User: A tryptophan sits on one of the target's strands, beside a patch of tyrosines, valines and leucines. What protein is this, and what could bind there? The target is a ChsH2 C-terminal OB-fold domain-containing protein from Actinomycetes, possibly a single domain of it.

Target sequence: MSTTTGDPRPRVRTGPDGVAVLGWRCTGCGYPVAQQVLTCPLCREPVADSAFSPEGEVWASTCLRVRVPGHTPPYAVAYVVLDDGPRVLVRTPGDRPLPPASRARVTGTSETGDLVAVPAEEES

Starting 66-residue minibinder: DNNILYRLVEKIFRVIESNLKKHSDKSQLIQFPSQLQEEEGELYFEFIIKSPDGKIEKISVEIKLN

Structure prediction before any mutation:
Amino acid sequence: MSTTTGDPRPRVRTGPDGVAVLGWRCTGCGYPVAQQVLTCPLCREPVADSAFSPEGEVWASTCLRVRVPGHTPPYAVAYVVLDDGPRVLVRTPGDRPLPPASRARVTGTSETGDLVAVPAEEES
Amino acid sequence: DNNILYRLVEKIFRVIESNLKKHSDKSQLIQFPSQLQEEEGELYFEFIIKSPDGKIEKISVEIKLN
Repeated sequence: MSTTTGDPRPRVRTGPDGVAVLGWRCTGCGYPVAQQVLTCPLCREPVADSAFSPEGEVWASTCLRVRVPGHTPPYAVAYVVLDDGPRVLVRTPGDRPLPPASRARVTGTSETGDLVAVPAEEES
Repeated sequence: DNNILYRLVEKIFRVIESNLKKHSDKSQLIQFPSQLQEEEGELYFEFIIKSPDGKIEKISVEIKLN
């Protein structure tokens, strides 16, 4: 069995309580990261495994009309800041980008391994 | 390799982040195109940032895809 660490995309954990985004958090300053690193990019302390909320806020989003092998354009993509968590890159369904500052929720990964998020309505 | 799309998207957003940091860590992205289309193996796009002092700047980017 071989597990490559060259894939920069975050993993998700699905369980009875829903989805969590897996990553790391600095043991010194608490900085969250979605990509595996040995040391914190801010303070150089070690990082430890962490799980993050799948919900966050859209920072930027666009629709790409670019031919990429293994994928069919168009692709709606977004950069989402997870609550108390890292920024993550996601695909969204369809070809419509999400509004900046809107809520989004990571639901899983696509067949090609990309994180997928959907618009989330606020409920309290 | 099935992460090629991710790497392209990461490159696009990294350019935006780099330009924000270059100006100030308090600068804001206030306009980004709702779609990007490849033409002749390149992506060209513009975005707008606002500095904390209110200064507006338009940034142009060209990314070669091959």

Advisor: The binder lays its first helix across that patch, near the tryptophan, target W59, and pairs its second strand with target C63 and R65. All structures and outcomes here come from prediction, not measurement. Each design is compared with its parent, the best one so far.

User: Tell me whether N3S/E38N affects binding.

Advisor: It seems to: predicted binding weakens. Binder S3 still touches target R9, but N38, on the pairing strand, loses the hydrogen bonds to the backbone of target R65 and R67. A frayed pairing may be the cost.

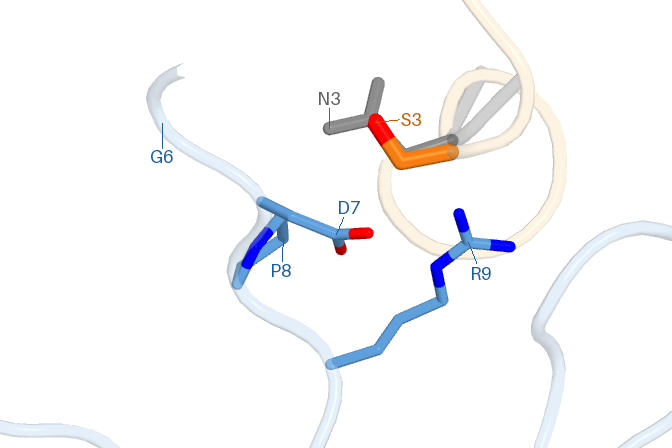
N3S near target G6, D7, P8 and R9, with the old side chain gray, the new one orange and target residues blue. Only one of the repeated predictions is pictured each time, with dashes for its possible hydrogen bonds; some don't hold up in repeat predictions, and the text doesn't count them.

User: Suppose someone swapped in N3F/V9M. Would that be an upgrade?

Advisor: Yes, a predicted upgrade, and this becomes the parent. In the binder's opening loop, F3 spreads over target D7 and P8 as well as R9. On the helix, M9 keeps valine's contacts with target V77 and L89. Both add nonpolar surface, so either could be responsible.

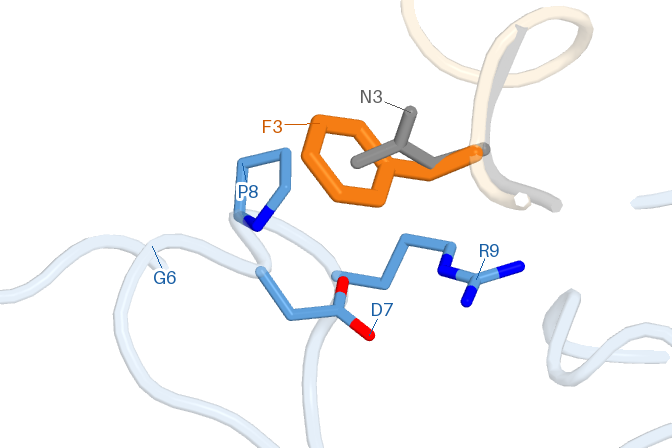
N3F beside target G6, D7, P8 and R9.

User: Does E17L/L36F gain or lose affinity?

Advisor: It loses a great deal of predicted affinity. On the helix, L17 touches target W59 and Y79 but gives up the hydrogen bond to Y79 and salt bridge to R87. F36 keeps leucine's contacts, yet binder E38 unpairs from target R65, perhaps because the ring crowds the strand.

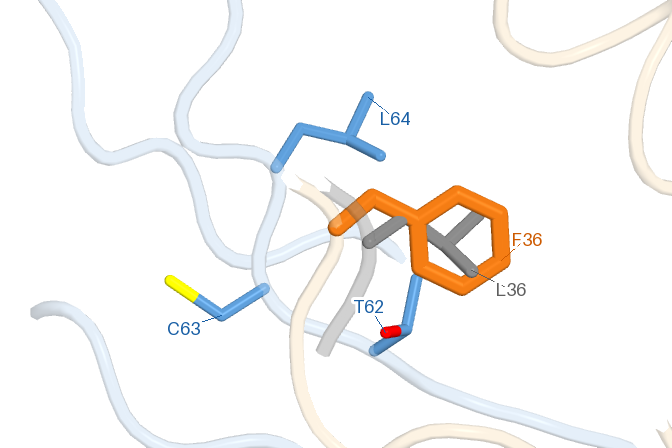
L36F beside target T62, C63 and L64.

User: Briefly: R14K/E17D and binding?

Advisor: No predicted effect. The shorter binder D17 still reaches target Y79 and R87 with the same polar bonds, and K14 only grazes the target.

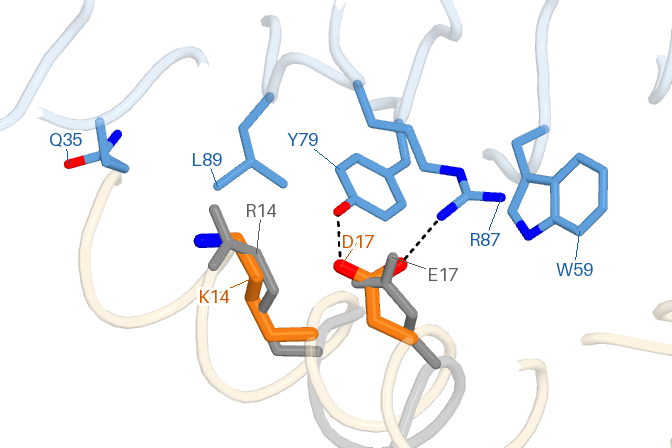
E17D and R14K with target Q35, W59, Y79, R87 and L89.

User: Tell me whether L8F/L36P changes binding.

Advisor: It seems to: modelled binding weakens sharply. Binder P36 loses the backbone pairing with target C63 and R65, plausibly because proline has no amide hydrogen to donate. On the helix, F8 only brushes target V66, which leucine rested against.

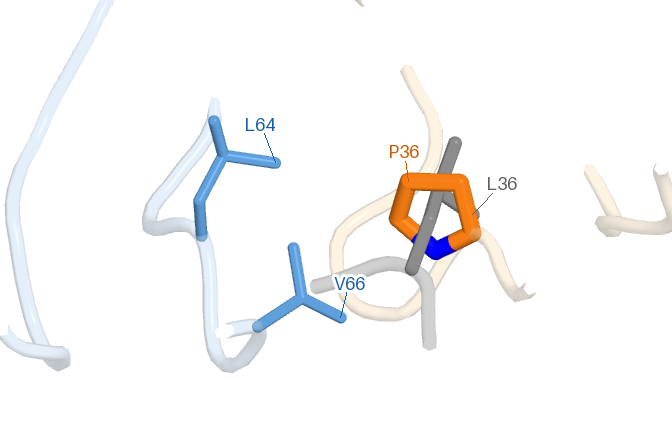
L36P near target L64 and V66, with the old binder laid onto the new pose.

User: Would F13M/E62V be an upgrade?

Advisor: Yes, by prediction, and both mutations carry forward. Mid-helix, M13 keeps target Y79 and trades A60, V77, A78 and L89 for W59 and R87. Binder M9 now reaches target L64 and hydrogen-bonds to Y79, so a flexible methionine may let the helix settle differently. Binder V62 makes no steady contact, though an indirect contribution is possible.

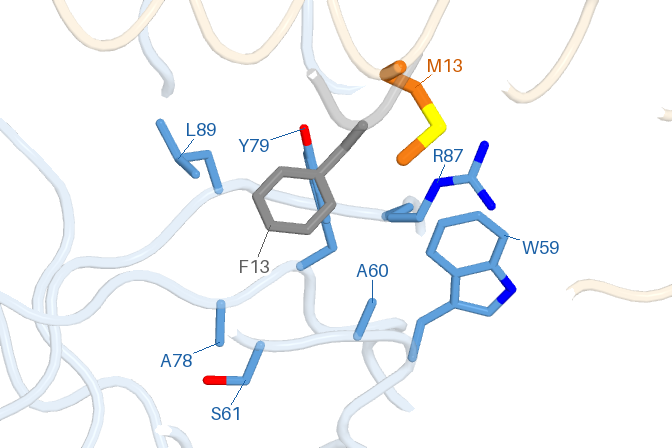
F13M among target W59, A60, Y79, R87 and L89.

User: Explain whether P33G/L36I gains or loses affinity against that parent.

Advisor: Predicted affinity drops steeply. Both binder positions keep their contacts, including G33's backbone bond to target T62, while the helix loses links to target Y79 and R87. Glycine may loosen the loop before the pairing strand, but the local contacts don't explain it.

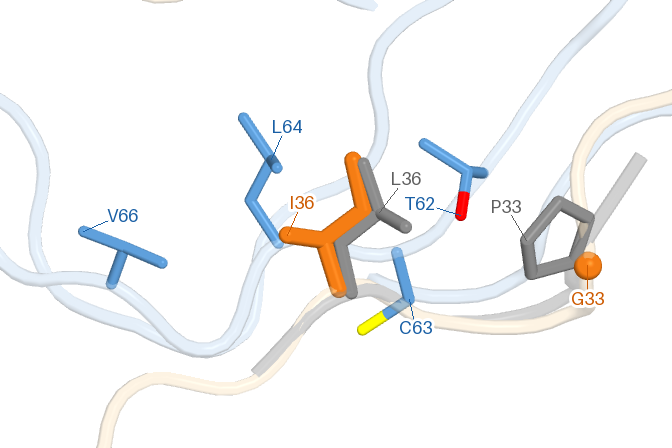
L36I and P33G with target T62, C63, L64 and V66.

User: Briefly: L8I/S34D?

Advisor: It impairs predicted binding. Binder I8 stays marginal, as leucine was. In the loop, D34 keeps its pairing with target C63 and touches P97, but loses the backbone bond to T62, which may matter. Binder N2 also loses hydrogen bonds.

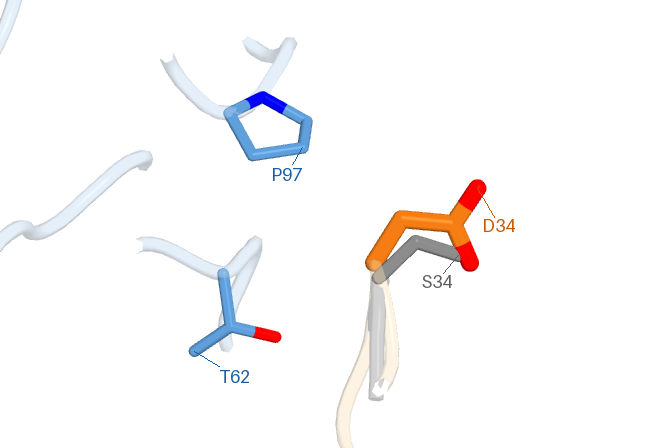
S34D beside target T62 and P97.

User: Tell me whether F32L/Q35I affects binding.

Advisor: It seems to: computed binding is far weaker. Binder L32 still covers target A60 and T62, adding S61 and Y79. I35 loses glutamine's hydrogen bonds to target T62 and R65 and lies against L64 and V66 instead, suggesting that the strand has slipped.

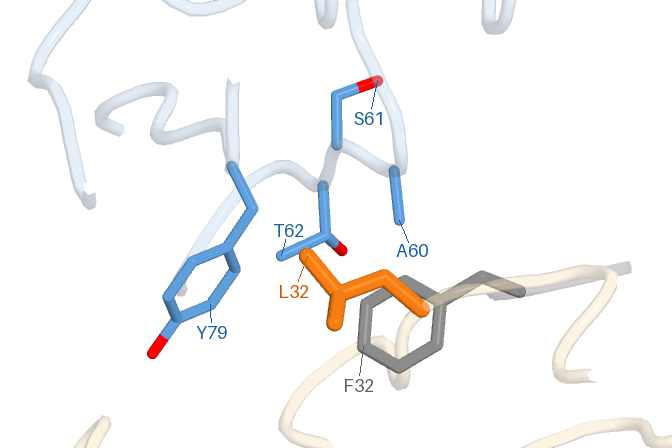
F32L with target A60, S61, T62 and Y79.

User: Suppose someone swapped in F3Y/Y6L. An upgrade?

Advisor: No, more of a wash in the predictions. Binder Y3 still covers target D7 through R9. L6 keeps tyrosine's contacts with target P8, R9 and L89, and the lost hydrogen bond to target Q35 appears dispensable.

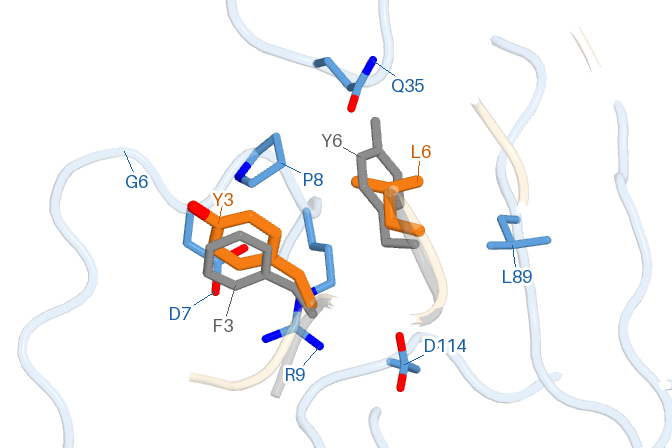
Y6L and F3Y near target D7, P8, R9, Q35 and L89.

User: Does L5F/L29V gain or lose affinity?

Advisor: Neither; predicted affinity is conserved. Early in the helix, F5 keeps target H71, Y75 and R91 and adds V68, V77, L89 and D114. Binder V29 still touches target W59. Losses at binder N2 and M9 may offset the broader contact.

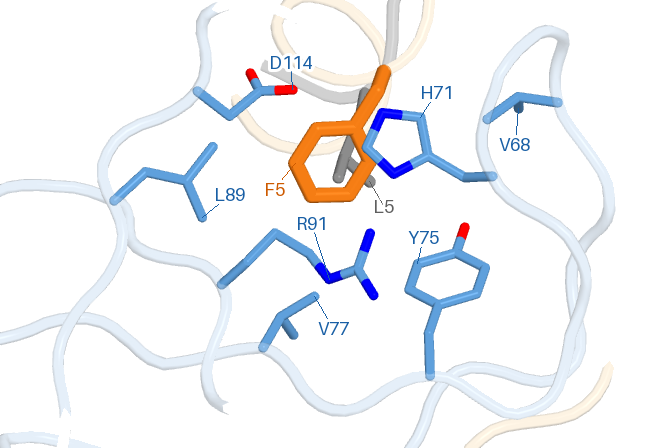
L5F among target V68, H71, Y75, V77, L89, R91 and D114.

User: Briefly: E10S/M13Y?

Advisor: No effect is expected. Binder Y13 has methionine's neighbours and adds a hydrogen bond to target R87, while binder E17 loses its salt bridge there, possibly an even trade. Binder position 10 is peripheral either way.

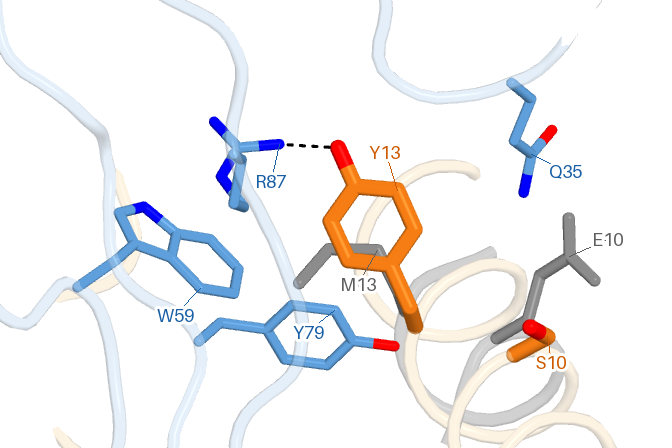
M13Y and E10S with target Q35, W59, Y79 and R87.

User: Tell me whether Y6F/L65K affects binding.

Advisor: It seems to: predicted binding improves, making this the parent. Binder F6 stays against target P8 and R9 and meets target Q35 without a hydrogen bond. Near the binder's end, leucine only skimmed target V66, whereas K65 donates a hydrogen bond to the backbone of target R67. That bond may help, though neither mutation is tested alone. Binder E17's salt bridge disappears, so it looks nonessential.

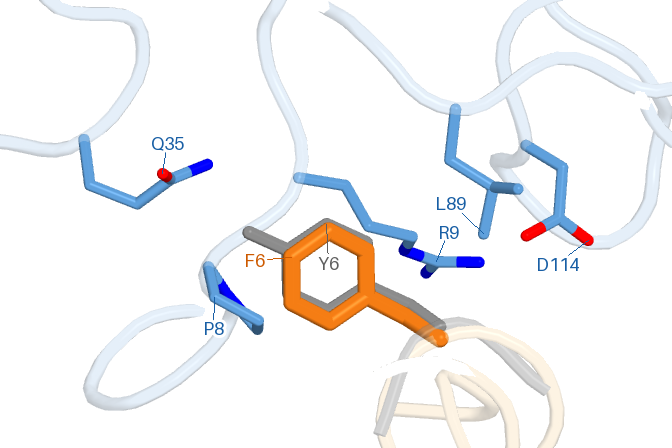
Y6F beside target P8, R9, Q35 and L89.

User: Would M9K/S34I be an upgrade?

Advisor: No, a severe predicted downgrade, with no reliable placement of the binder to inspect. Lysine would put a charge where methionine meets target L64, V77, Y79 and L89, which is probably costly. Isoleucine might also disturb the binder loop bonded to target T62 and C63.

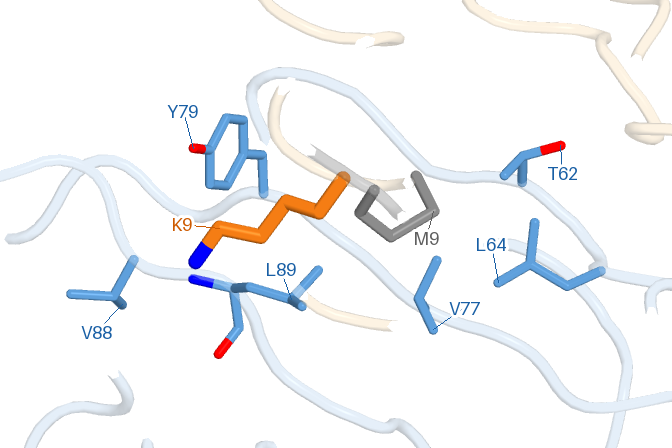
M9K with target L64, V77, Y79 and L89.

User: Explain whether M13I/L36Q gains or loses affinity.

Advisor: It loses heavily in the model. Binder I13 still touches target W59 and Y79. Q36 hydrogen-bonds to the backbone of target C63 and R65, but leucine's strand pairing and T62 contact are gone. A polar side chain seems ill suited beside target L64.

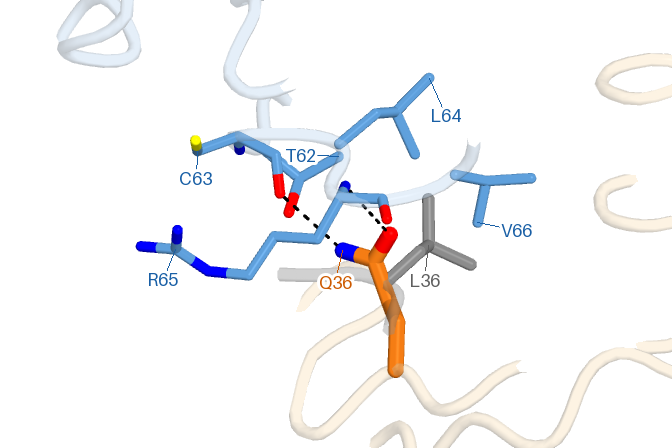
L36Q along target T62, C63, L64, R65 and V66.

User: Briefly: Q35D/L36I?

Advisor: No predicted effect. Binder D35 turns the hydrogen bond with target R65 into a salt bridge, and I36 preserves leucine's packing and pairing. Isoleucine's tolerance here points toward P33G in the earlier loss, although the parents differ.

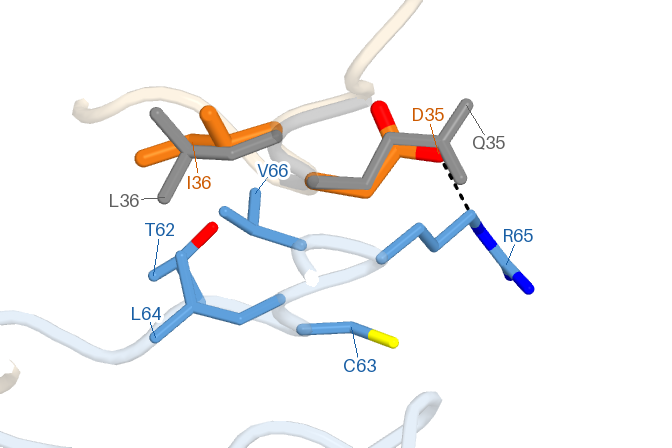
L36I and Q35D along target T62, C63, L64, R65 and V66.

User: Tell me whether L5Q/M9L affects binding.

Advisor: It seems to: predicted binding falls markedly. Binder Q5 hydrogen-bonds to target D114 and touches V68, but leaves H71, Y75, V77 and R91. L9 keeps target L64 and L89 but loses V77 and Y79. Together they probably leave the nonpolar patch poorly covered.

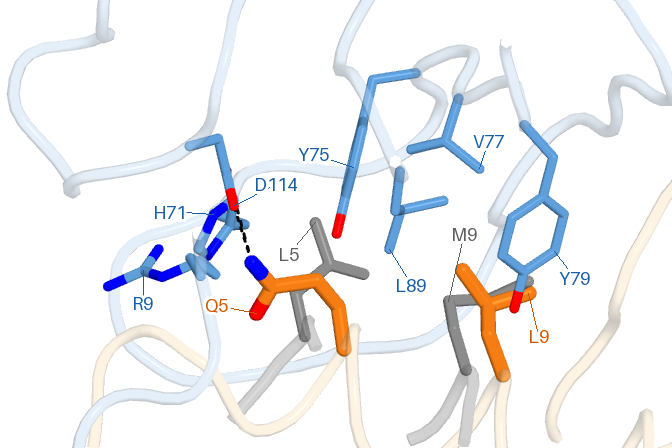
L5Q and M9L with target H71, Y75, V77, Y79, L89 and D114.

User: Which design is best overall, and what does this target want?

Advisor: The best carries N3F/Y6F/V9M/F13M/E62V/L65K. It is predicted to bind far better than the start, with a confidently modelled interface.

Final sequence: DNFILFRLMEKIMRVIESNLKKHSDKSQLIQFPSQLQEEEGELYFEFIIKSPDGKIEKISVVIKKN

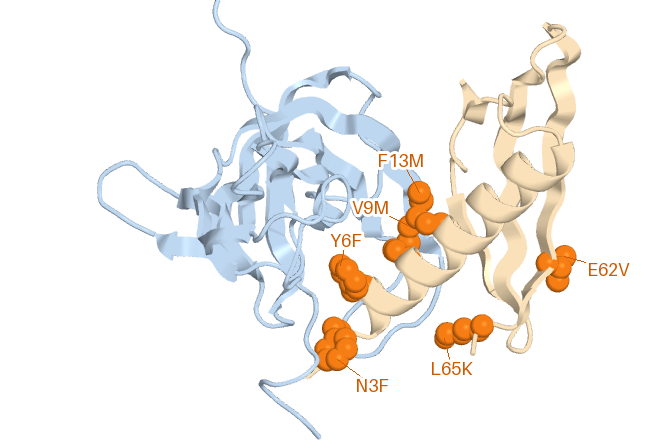
The final complex, with the target pale blue, the binder pale orange and side chains that differ from the start as orange spheres.

The predictions favor nonpolar cover from the binder's opening loop and helix: an aromatic at 3 and a hydrophobe at 6 over target P8 and R9, leucine or phenylalanine at 5 against target Y75, methionine at 9 across target L64, V77 and Y79, and methionine or tyrosine at 13 beside target W59.

They also favor intact backbone bonding along target T62 to R67. That means keeping binder F32, P33, S34 and E38, with glutamine or aspartate at 35 facing target R65, leucine or isoleucine at 36, and lysine at 65 near the backbone of target R67.

They disfavor designs with polar or charged residues at binder 5 or 9, glycine at 33, isoleucine at 35, or proline, glutamine or phenylalanine at 36. Since mutations come in pairs, each single-position preference remains an inference.